# Mutations in a nanobody designed against a putative thioredoxin

The target is putative thioredoxin 2 from Streptomyces coelicolor.

Target sequence: MTSTVELTKENFDQTVTDNEFVLIDFWAEWCGPCKQFGPVYEKAAEANPDLVFGKVDTEAQPELAQAFGISSIPTLMIVREQVAVFAQPGALPEAALTDVIGQARKLDMDEVRKAVAEQQAQAGQNGQEGQEGQ

Starting nanobody (VHH), numbered sequentially along the chain: QVQLVETGGGSVQAGDSLTLSCAASERIDSFLPMGWYRQVPGKEREPVAALITKIVFTNYADSVEGRFTISRDNAKNTMYLRMSSLKPEDTAVYYCAAGRPGSDSGGYDYWGQGTQVTVSS

Co-folded model of the target and the binder:
């Protein structure tokens, strides 16, 4: 049984809409560090069956890679409750991936959604900043 | 046929702020990516900022991170680029762009006409 799922331009929207916690490994077959990260990612998927571990093959899905601005692989992204809360290039060792997952689980998503809503309200003032930093 | 229209460009002084708008003729949640590009004459268009419409995700070029903010208002079918702490190096024609899932163009199928931003010392 494969614990990871292939993400494509066809299923991406549904996957992130239907699931509250989705990880994404952007990878390619030619990428040595990606092949080293793959087993670490698969092991994490087995250890966290409550989470969706997606993989985007950037050679097969160039549109997704471009849409996310992927300039180096591997890149790990975490989407919680339709918010991208983590994005980092580079292969992670097992301990680091475990820590990142743990930190993502501990996020106060009410605080995160509040921050997002405040930012969106600023932008929606017809190009006027409501409360801006410098 | 989808149309994207940029407004809000102009001439400003270094250190000023400016907000660009991109009005879409369709619901922006029907696109997968949307973003801003810029072009200096004689150079290729370069990405500035992008978002994914179905999630909260933004991506910025290193040269603008911390100074520019991309956002959207789905009710108004409008995407924004708030540019603060502007530098002369930000002088360019700014384009908004959008794409649909399944596009063969690698993410962006639709482009606006561009709006000029000029930043003086």
């Amino acid at each position: 049984m494969t614990s990871t799922v292939e993400l494509t331009k066809e299923n991406f929207d549904q996957t992130v809409t239907d699931n509250e916690f989705v990880l994404i490994d952007f990878w390619a077959e030619w990428c040595g560090p990606c092949k080293q990260f793959g087993p670490v990612y698969e092991k994490a998927a087995e250890a966290n069956p409550d989470l969706v571990f997606g993989k985007v093959d950037t050679e097969a899905q160039p549109e997704l890679a471009q849409a996310f601005g992927i300039s180096s692989i591997p890149t790990l992204m975490i989407v919680r409750e339709q918010v991208a809360v983590f994005a980092q290039p580079g292969a992670l060792p097992e301990a680091a991936l475990t820590d990142v997952i743990g930190q993502a689980r501990k996020l106060d998503m009410d605080e995160v959604r509040k921050a997002v809503a405040e930012q969106q309200a600023q932008a929606g003032q017809n190009g006027q900043e409501g409360q801006e930093g410098q | 046929q989808v149309q994207l229209v940029e407004t809000g460009g102009g001439s400003v002084q270094a250190g000023d702020s400016l907000t660009l708008s991109c009005a879409a003729s369709e619901r922006i949640d029907s696109f997968l990516p949307m973003g801003w590009y810029r072009q200096v004459p004689g150079k290729e268009r370069e990405p500035v900022a992008a978002l994914i419409t179905k999630i909260v995700f933004t991506n910025y070029a290193d040269s603008v991170e911390g100074r520019f903010t991309i956002s959207r208002d789905n009710a108004k079918n409008t995407m924004y680029l708030r540019m603060s702490s502007l530098k002369p190096e930000d002088t360019a024609v700014y384009y908004c762009a959008a794409g649909r899932p399944g596009s063969d163009s690698g993410g962006y199928d639709y482009w606006g006409q561009g709006t000029q931003v000029t930043v003086s010392s």

All structures and binding outcomes here are computed, not measured.

## 1. K54->L + S103->N

K54->L + S103->N is a far poorer predicted binder than the starting design, which remains the template, the best design so far. In the template, CDR2 residue K54 lies against target D13, while CDR3 residue S103 only grazes target K9 and E63. The mutant has no reliable placement on the target. Removing a positive charge beside an aspartate is a plausible cause, but the two mutations are not tested separately.

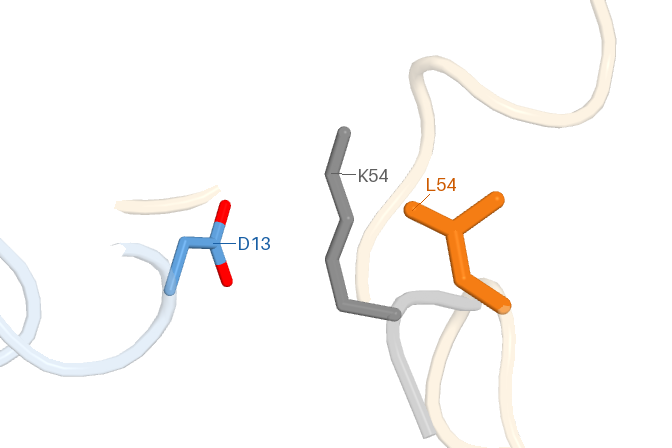
K54->L near target D13, with the mutant overlaid on the template's pose, the old side chain in gray, the new one in orange and target residues in blue. Only one of the repeated predictions is pictured each time, with dashes for its possible hydrogen bonds; only those that persist from model to model count as bonds in the text.

## 2. G107->V

G107->V ranks better and becomes the template. Glycine at this CDR3 position hardly reaches the helical target residues E63 and Q66, whereas valine rests against both. Its branched side chain probably fills space beside their methylene groups. Binder framework residue T69 also gains contact with target A123.

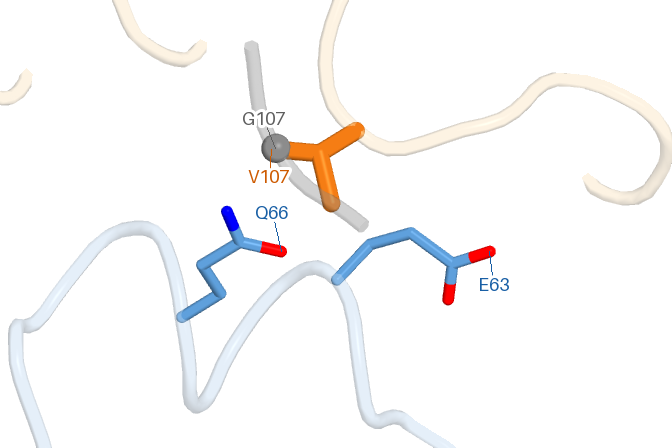
G107->V with target E63 and Q66.

## 3. I52->L + S105->A

I52->L + S105->A is expected to hurt and is not kept. In CDR2, I52 contacts target F12, A67 and F68, but leucine retains only A67 and F68. The pose shifts, and binder L32 loses contact with target K9. CDR3 position 105 has no stable contact in either form, so the altered branching at 52 is the likelier, though unproven, cause.

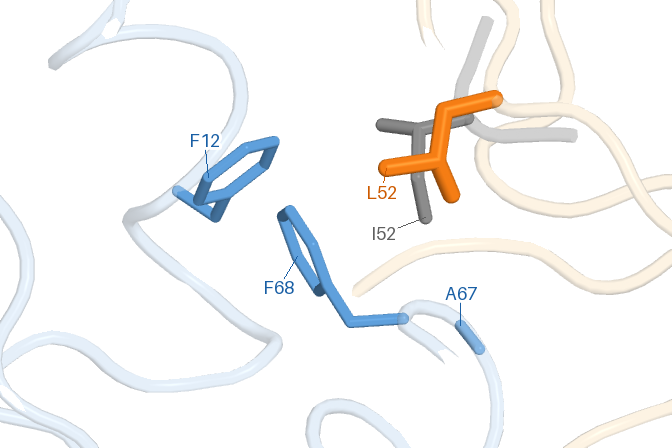
I52->L with target F12, A67 and F68.

## 4. F57->K

F57->K is predicted to diminish binding sharply, and the template stands. The CDR2 phenylalanine sits against target F68, M77 and A84, a nonpolar patch spanning helix and strands. With lysine, the binding orientation becomes uncertain. A flexible, charged side chain is presumably a poor replacement for a ring on this surface.

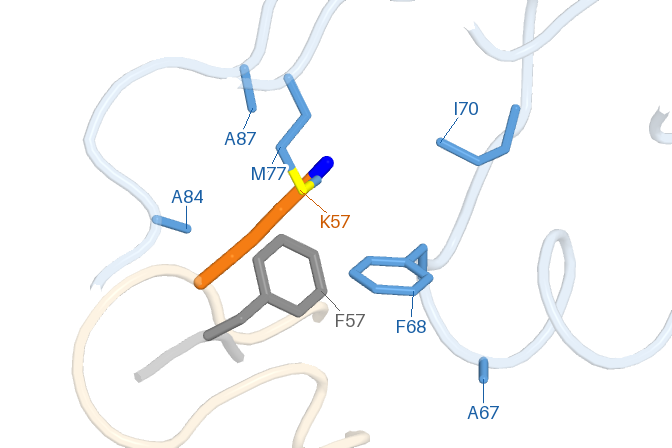
F57->K overlaid on the template's pose, with target residues including F68, M77 and A84.

## 5. F57->Y

F57->Y gives a predicted gain and is carried forward. Tyrosine preserves the ring contacts with target F68, M77 and A84 and adds a hydrogen bond to the F68 backbone. The benefit appears to come from giving the new hydroxyl a polar partner without sacrificing hydrophobic packing.

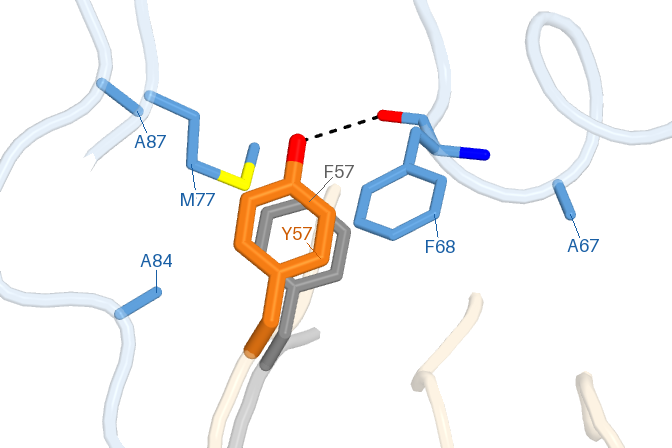
F57->Y with target A67, F68, M77, A84 and A87.

## 6. F31->Y

F31->Y ranks far worse and is discarded. In the template, CDR1 residue F31 only brushes target D13, yet the mutant cannot be placed with confidence. So marginal a contact does not explain the result. The same added hydroxyl thus has opposite predicted effects at binder positions 31 and 57.

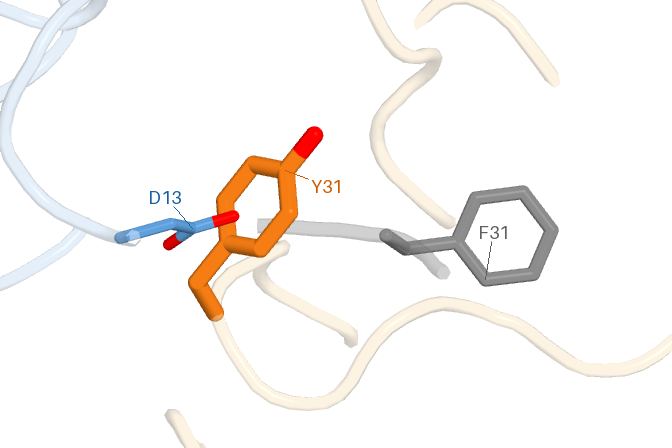
F31->Y overlaid on the template's pose, near target D13.

## 7. I52->Y + Y57->L

I52->Y + Y57->L brings a large predicted loss, leaving the template unchanged. Binder I52 normally meets target F12, A67 and F68, while binder Y57 supplies ring contacts and a hydrogen bond at F68. No dependable pose emerges for the mutant. Tyrosine may crowd position 52, and leucine at 57 has neither ring nor hydroxyl, so either mutation could be responsible.

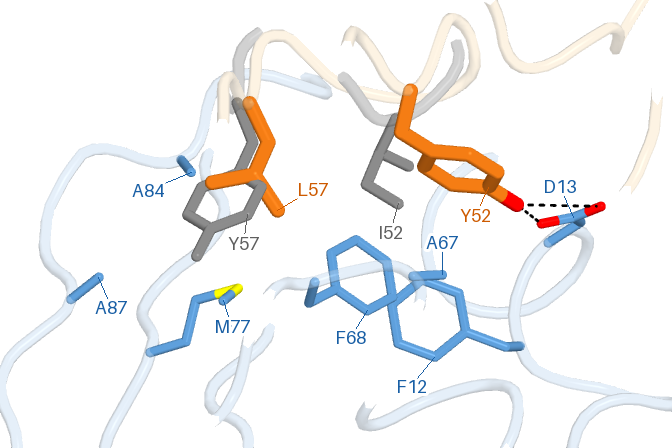
I52->Y + Y57->L with target residues including F12, A67, F68, M77 and A84.

## 8. Y57->R

Y57->R is a much poorer predicted binder, so tyrosine stays. Where tyrosine covers target F68, M77 and A84 and bonds to the F68 backbone, arginine yields no well-defined complex. Arginine can donate hydrogen bonds, but its outcome resembles that of lysine, suggesting that this nonpolar patch disfavors a positive charge.

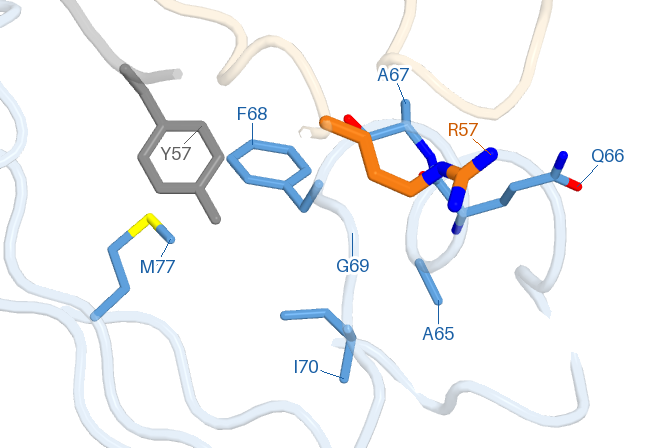
Y57->R overlaid on the template's pose, with target A65 through I70 and M77.

## 9. N59->P + P101->L

N59->P + P101->L is expected to hurt severely and is dropped. CDR2 residue N59 hydrogen-bonds to the backbone of target A67 and F68 and lies against F68 and G69. Proline, which cannot donate a hydrogen bond, merely skims F68. The bond from binder framework Y37 to target Q66 also disappears.

In CDR3, L101 replaces proline's faint contacts at target K9 and D13 with packing against K9, E63 and L64, and binder Y80 gains contact with target G124. The lost hydrogen bonds may outweigh this added packing, although neither mutation is isolated.

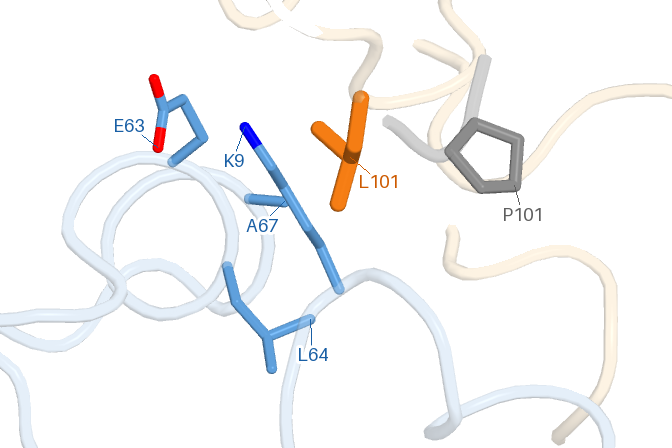
P101->L with target K9, E63, L64 and A67, with the template binder overlaid on the mutant's pose.

## 10. I55->L

I55->L ranks worse and is not adopted. This CDR2 isoleucine nestles among target V16, F68, V79 and Q82. Leucine keeps these contacts and also reaches target F12, but binder I52 loses its own contact with F12. Moving the side-chain branch may therefore disturb how neighboring binder residues share the hydrophobic surface.

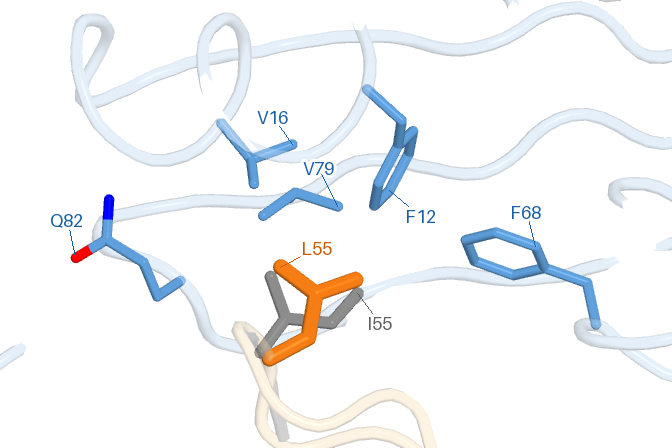
I55->L with target F12, V16, F68, V79 and Q82.

## 11. Y57->L + P101->Y

Y57->L + P101->Y is predicted to diminish binding greatly, and the template is retained. Binder Y57 is firmly engaged with target F68, M77 and A84, whereas binder P101 scarcely meets target K9 and D13. The mutant's pose is unresolved. Both mutants carrying L57 fare badly, which points to the loss of tyrosine, but each includes a second mutation that could contribute.

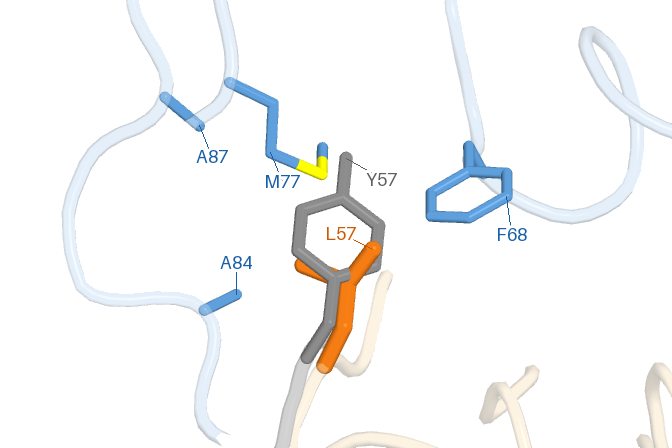
Y57->L with target F68, M77, A84 and A87.

## 12. P33->V + T53->V

P33->V + T53->V is a better predicted binder, and both mutations enter the template. CDR1 position 33 contacts target A67 as either proline or valine, and CDR2 position 53 has no persistent target contact before or after. The contacts do not account for the gain. An effect on loop shape is possible, but cannot be assigned to either mutation.

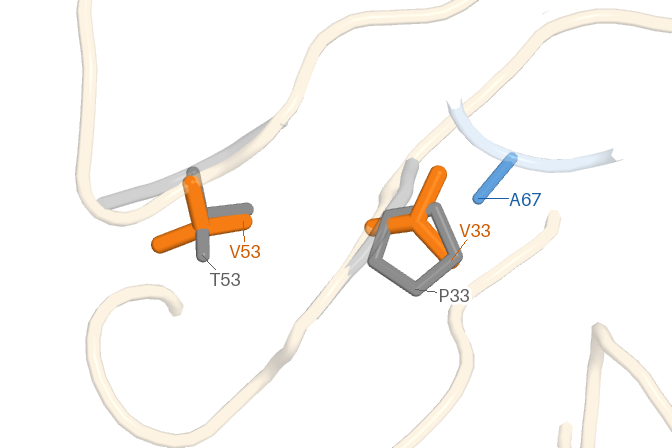
P33->V + T53->V with target A67.

## 13. Y57->F + V107->T

Y57->F + V107->T results in a predicted loss and is set aside. Phenylalanine still contacts target F68, M77 and A84 but gives up the hydrogen bond to the F68 backbone. The pose moves, and binder N59 also loses its bond to F68. Threonine keeps valine's contacts with target E63, Q66 and A67 and adds a hydrogen bond to Q66. That bond apparently fails to compensate, consistent with the earlier preference for tyrosine at 57.

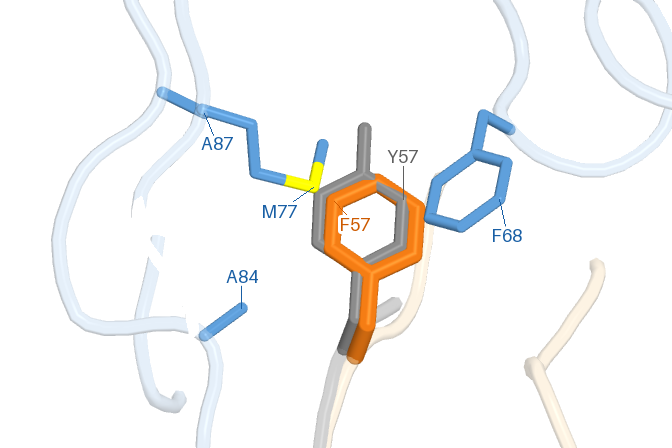
Y57->F with target F68, M77, A84 and A87.

## 14. V56->I + V107->I

V56->I + V107->I ranks worse, so both valines remain. In CDR2, I56 preserves the main-chain hydrogen bonds with target Q82 and A84 and the packing against V83 and V116. Binder I107 keeps target E63 and A67 but loses Q66. Target F68 also loses its contact with binder I55 and its hydrogen bond with binder N59. Extra bulk at one or both sites may keep the binder from seating as closely.

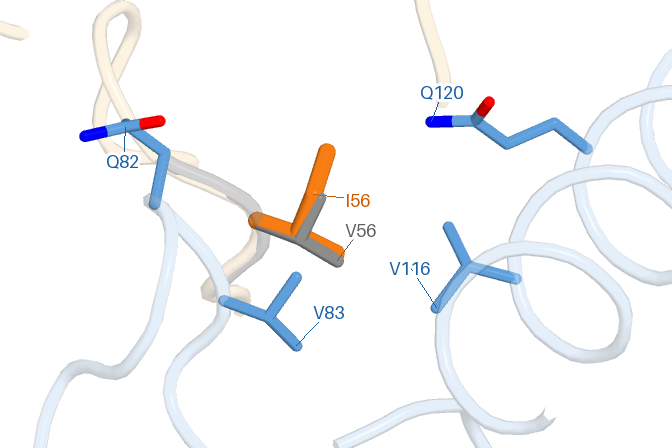
V56->I with target Q82, V83, V116 and Q120.

## 15. N59->S + G102->L

N59->S + G102->L is a far poorer predicted binder and is rejected. Serine loses asparagine's hydrogen bonds to the backbone of target A67 and F68, leaving only glancing contact there and at G69. CDR3 position 102 goes from grazing target K9 and E10 to resting against E10, while binder I55 loses target F68. Serine may be too short to reach the backbone. Together with the proline mutant, this suggests that binder N59 matters, although replacing a flexible glycine could also be costly.

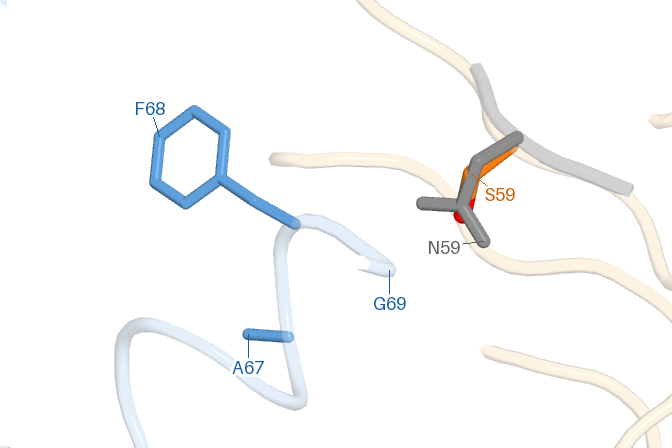
N59->S with target A67, F68 and G69.

## 16. D104->G

D104->G leaves predicted binding essentially unchanged, and the template keeps its aspartate. This CDR3 residue only brushes target K9, and glycine makes no lasting contact. The backbone of binder G106 gains a hydrogen bond to target K9, and binder framework R82 meets target N126, without evident net benefit. The side chain at 104 seems to contribute little.

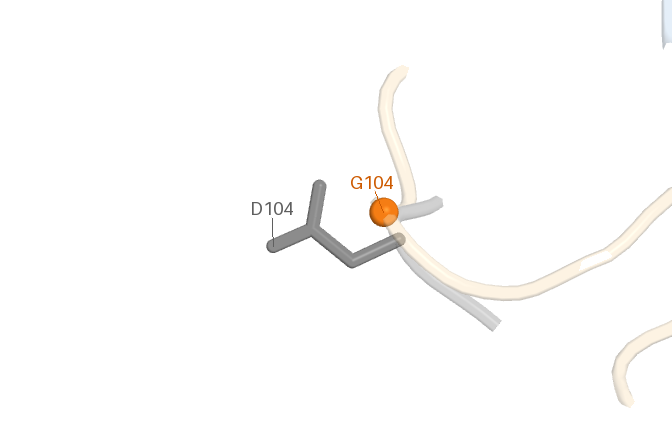
D104->G, with no target residue near enough to be drawn.

## 17. L32->F + G106->A

L32->F + G106->A is predicted to boost binding and becomes the template. In CDR1, phenylalanine retains leucine's contacts with target K9 and L64 and extends to F12 and A67, although binder I52 loses F12. In CDR3, position 106 goes from faint contact with target K9 and E63 to a backbone hydrogen bond with K9. Binder G102 gains a main-chain bond with the same lysine. Broader hydrophobic coverage and a better-anchored CDR3 may both contribute, but their shares cannot be separated.

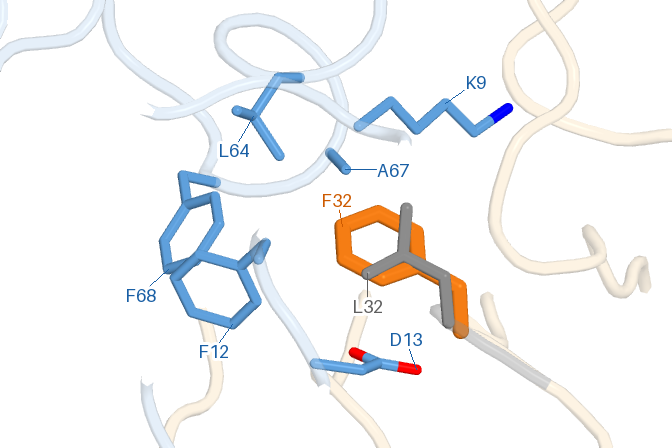
L32->F with target K9, F12, D13, L64, A67 and F68.

## The final design and the target's preferences

The best design overall carries L32->F + P33->V + T53->V + F57->Y + G106->A + G107->V. It ranks far better than the starting nanobody, and its interface is predicted with confidence.

Final sequence: QVQLVETGGGSVQAGDSLTLSCAASERIDSFFVMGWYRQVPGKEREPVAALIVKIVYTNYADSVEGRFTISRDNAKNTMYLRMSSLKPEDTAVYYCAAGRPGSDSAVYDYWGQGTQVTVSS

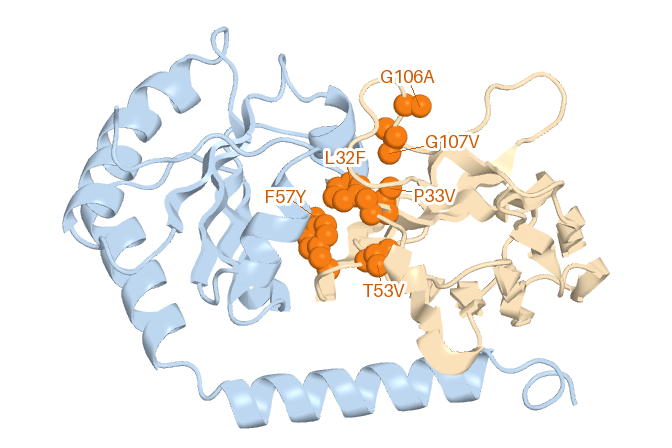
The whole final complex, with the target in pale blue, the binder in pale orange and the side chains that differ from the start as orange spheres.

The predictions favor a binder that covers the hydrophobic surface around target F68 and hydrogen-bonds to the nearby backbone. CDR2 carries much of this interface. Tyrosine is preferred at binder position 57, with its ring against target F68, M77 and A84 and its hydroxyl bonded to the F68 backbone. Asparagine at 59 reaches the backbone of target A67 and F68. Isoleucines at 52 and 55 provide nonpolar packing, valine at 56 pairs its main chain with target Q82 and A84, and lysine at 54 lies beside acidic target D13.

Around this core, the favored design places a ring at binder position 32 against target F12 and L64, and compact valines at 33 and 107 against the helix bearing target A67. Binder Y37 bonds to target Q66, and the backbones of small binder residues at 102 and 106 hold target K9. The support for the new binder residues at 32, 33, 53 and 106 comes only from paired mutations.

The predictions disfavor a positive charge at binder position 57, leucine at 55 and tyrosine at 31. Paired mutants also argue, less directly, against leucine at 57, against replacing binder I52, K54 or N59, and against enlarging the valines at 56 and 107 together. New contacts tend not to improve the ranking when they come with lost hydrogen bonds to the backbone of target F68.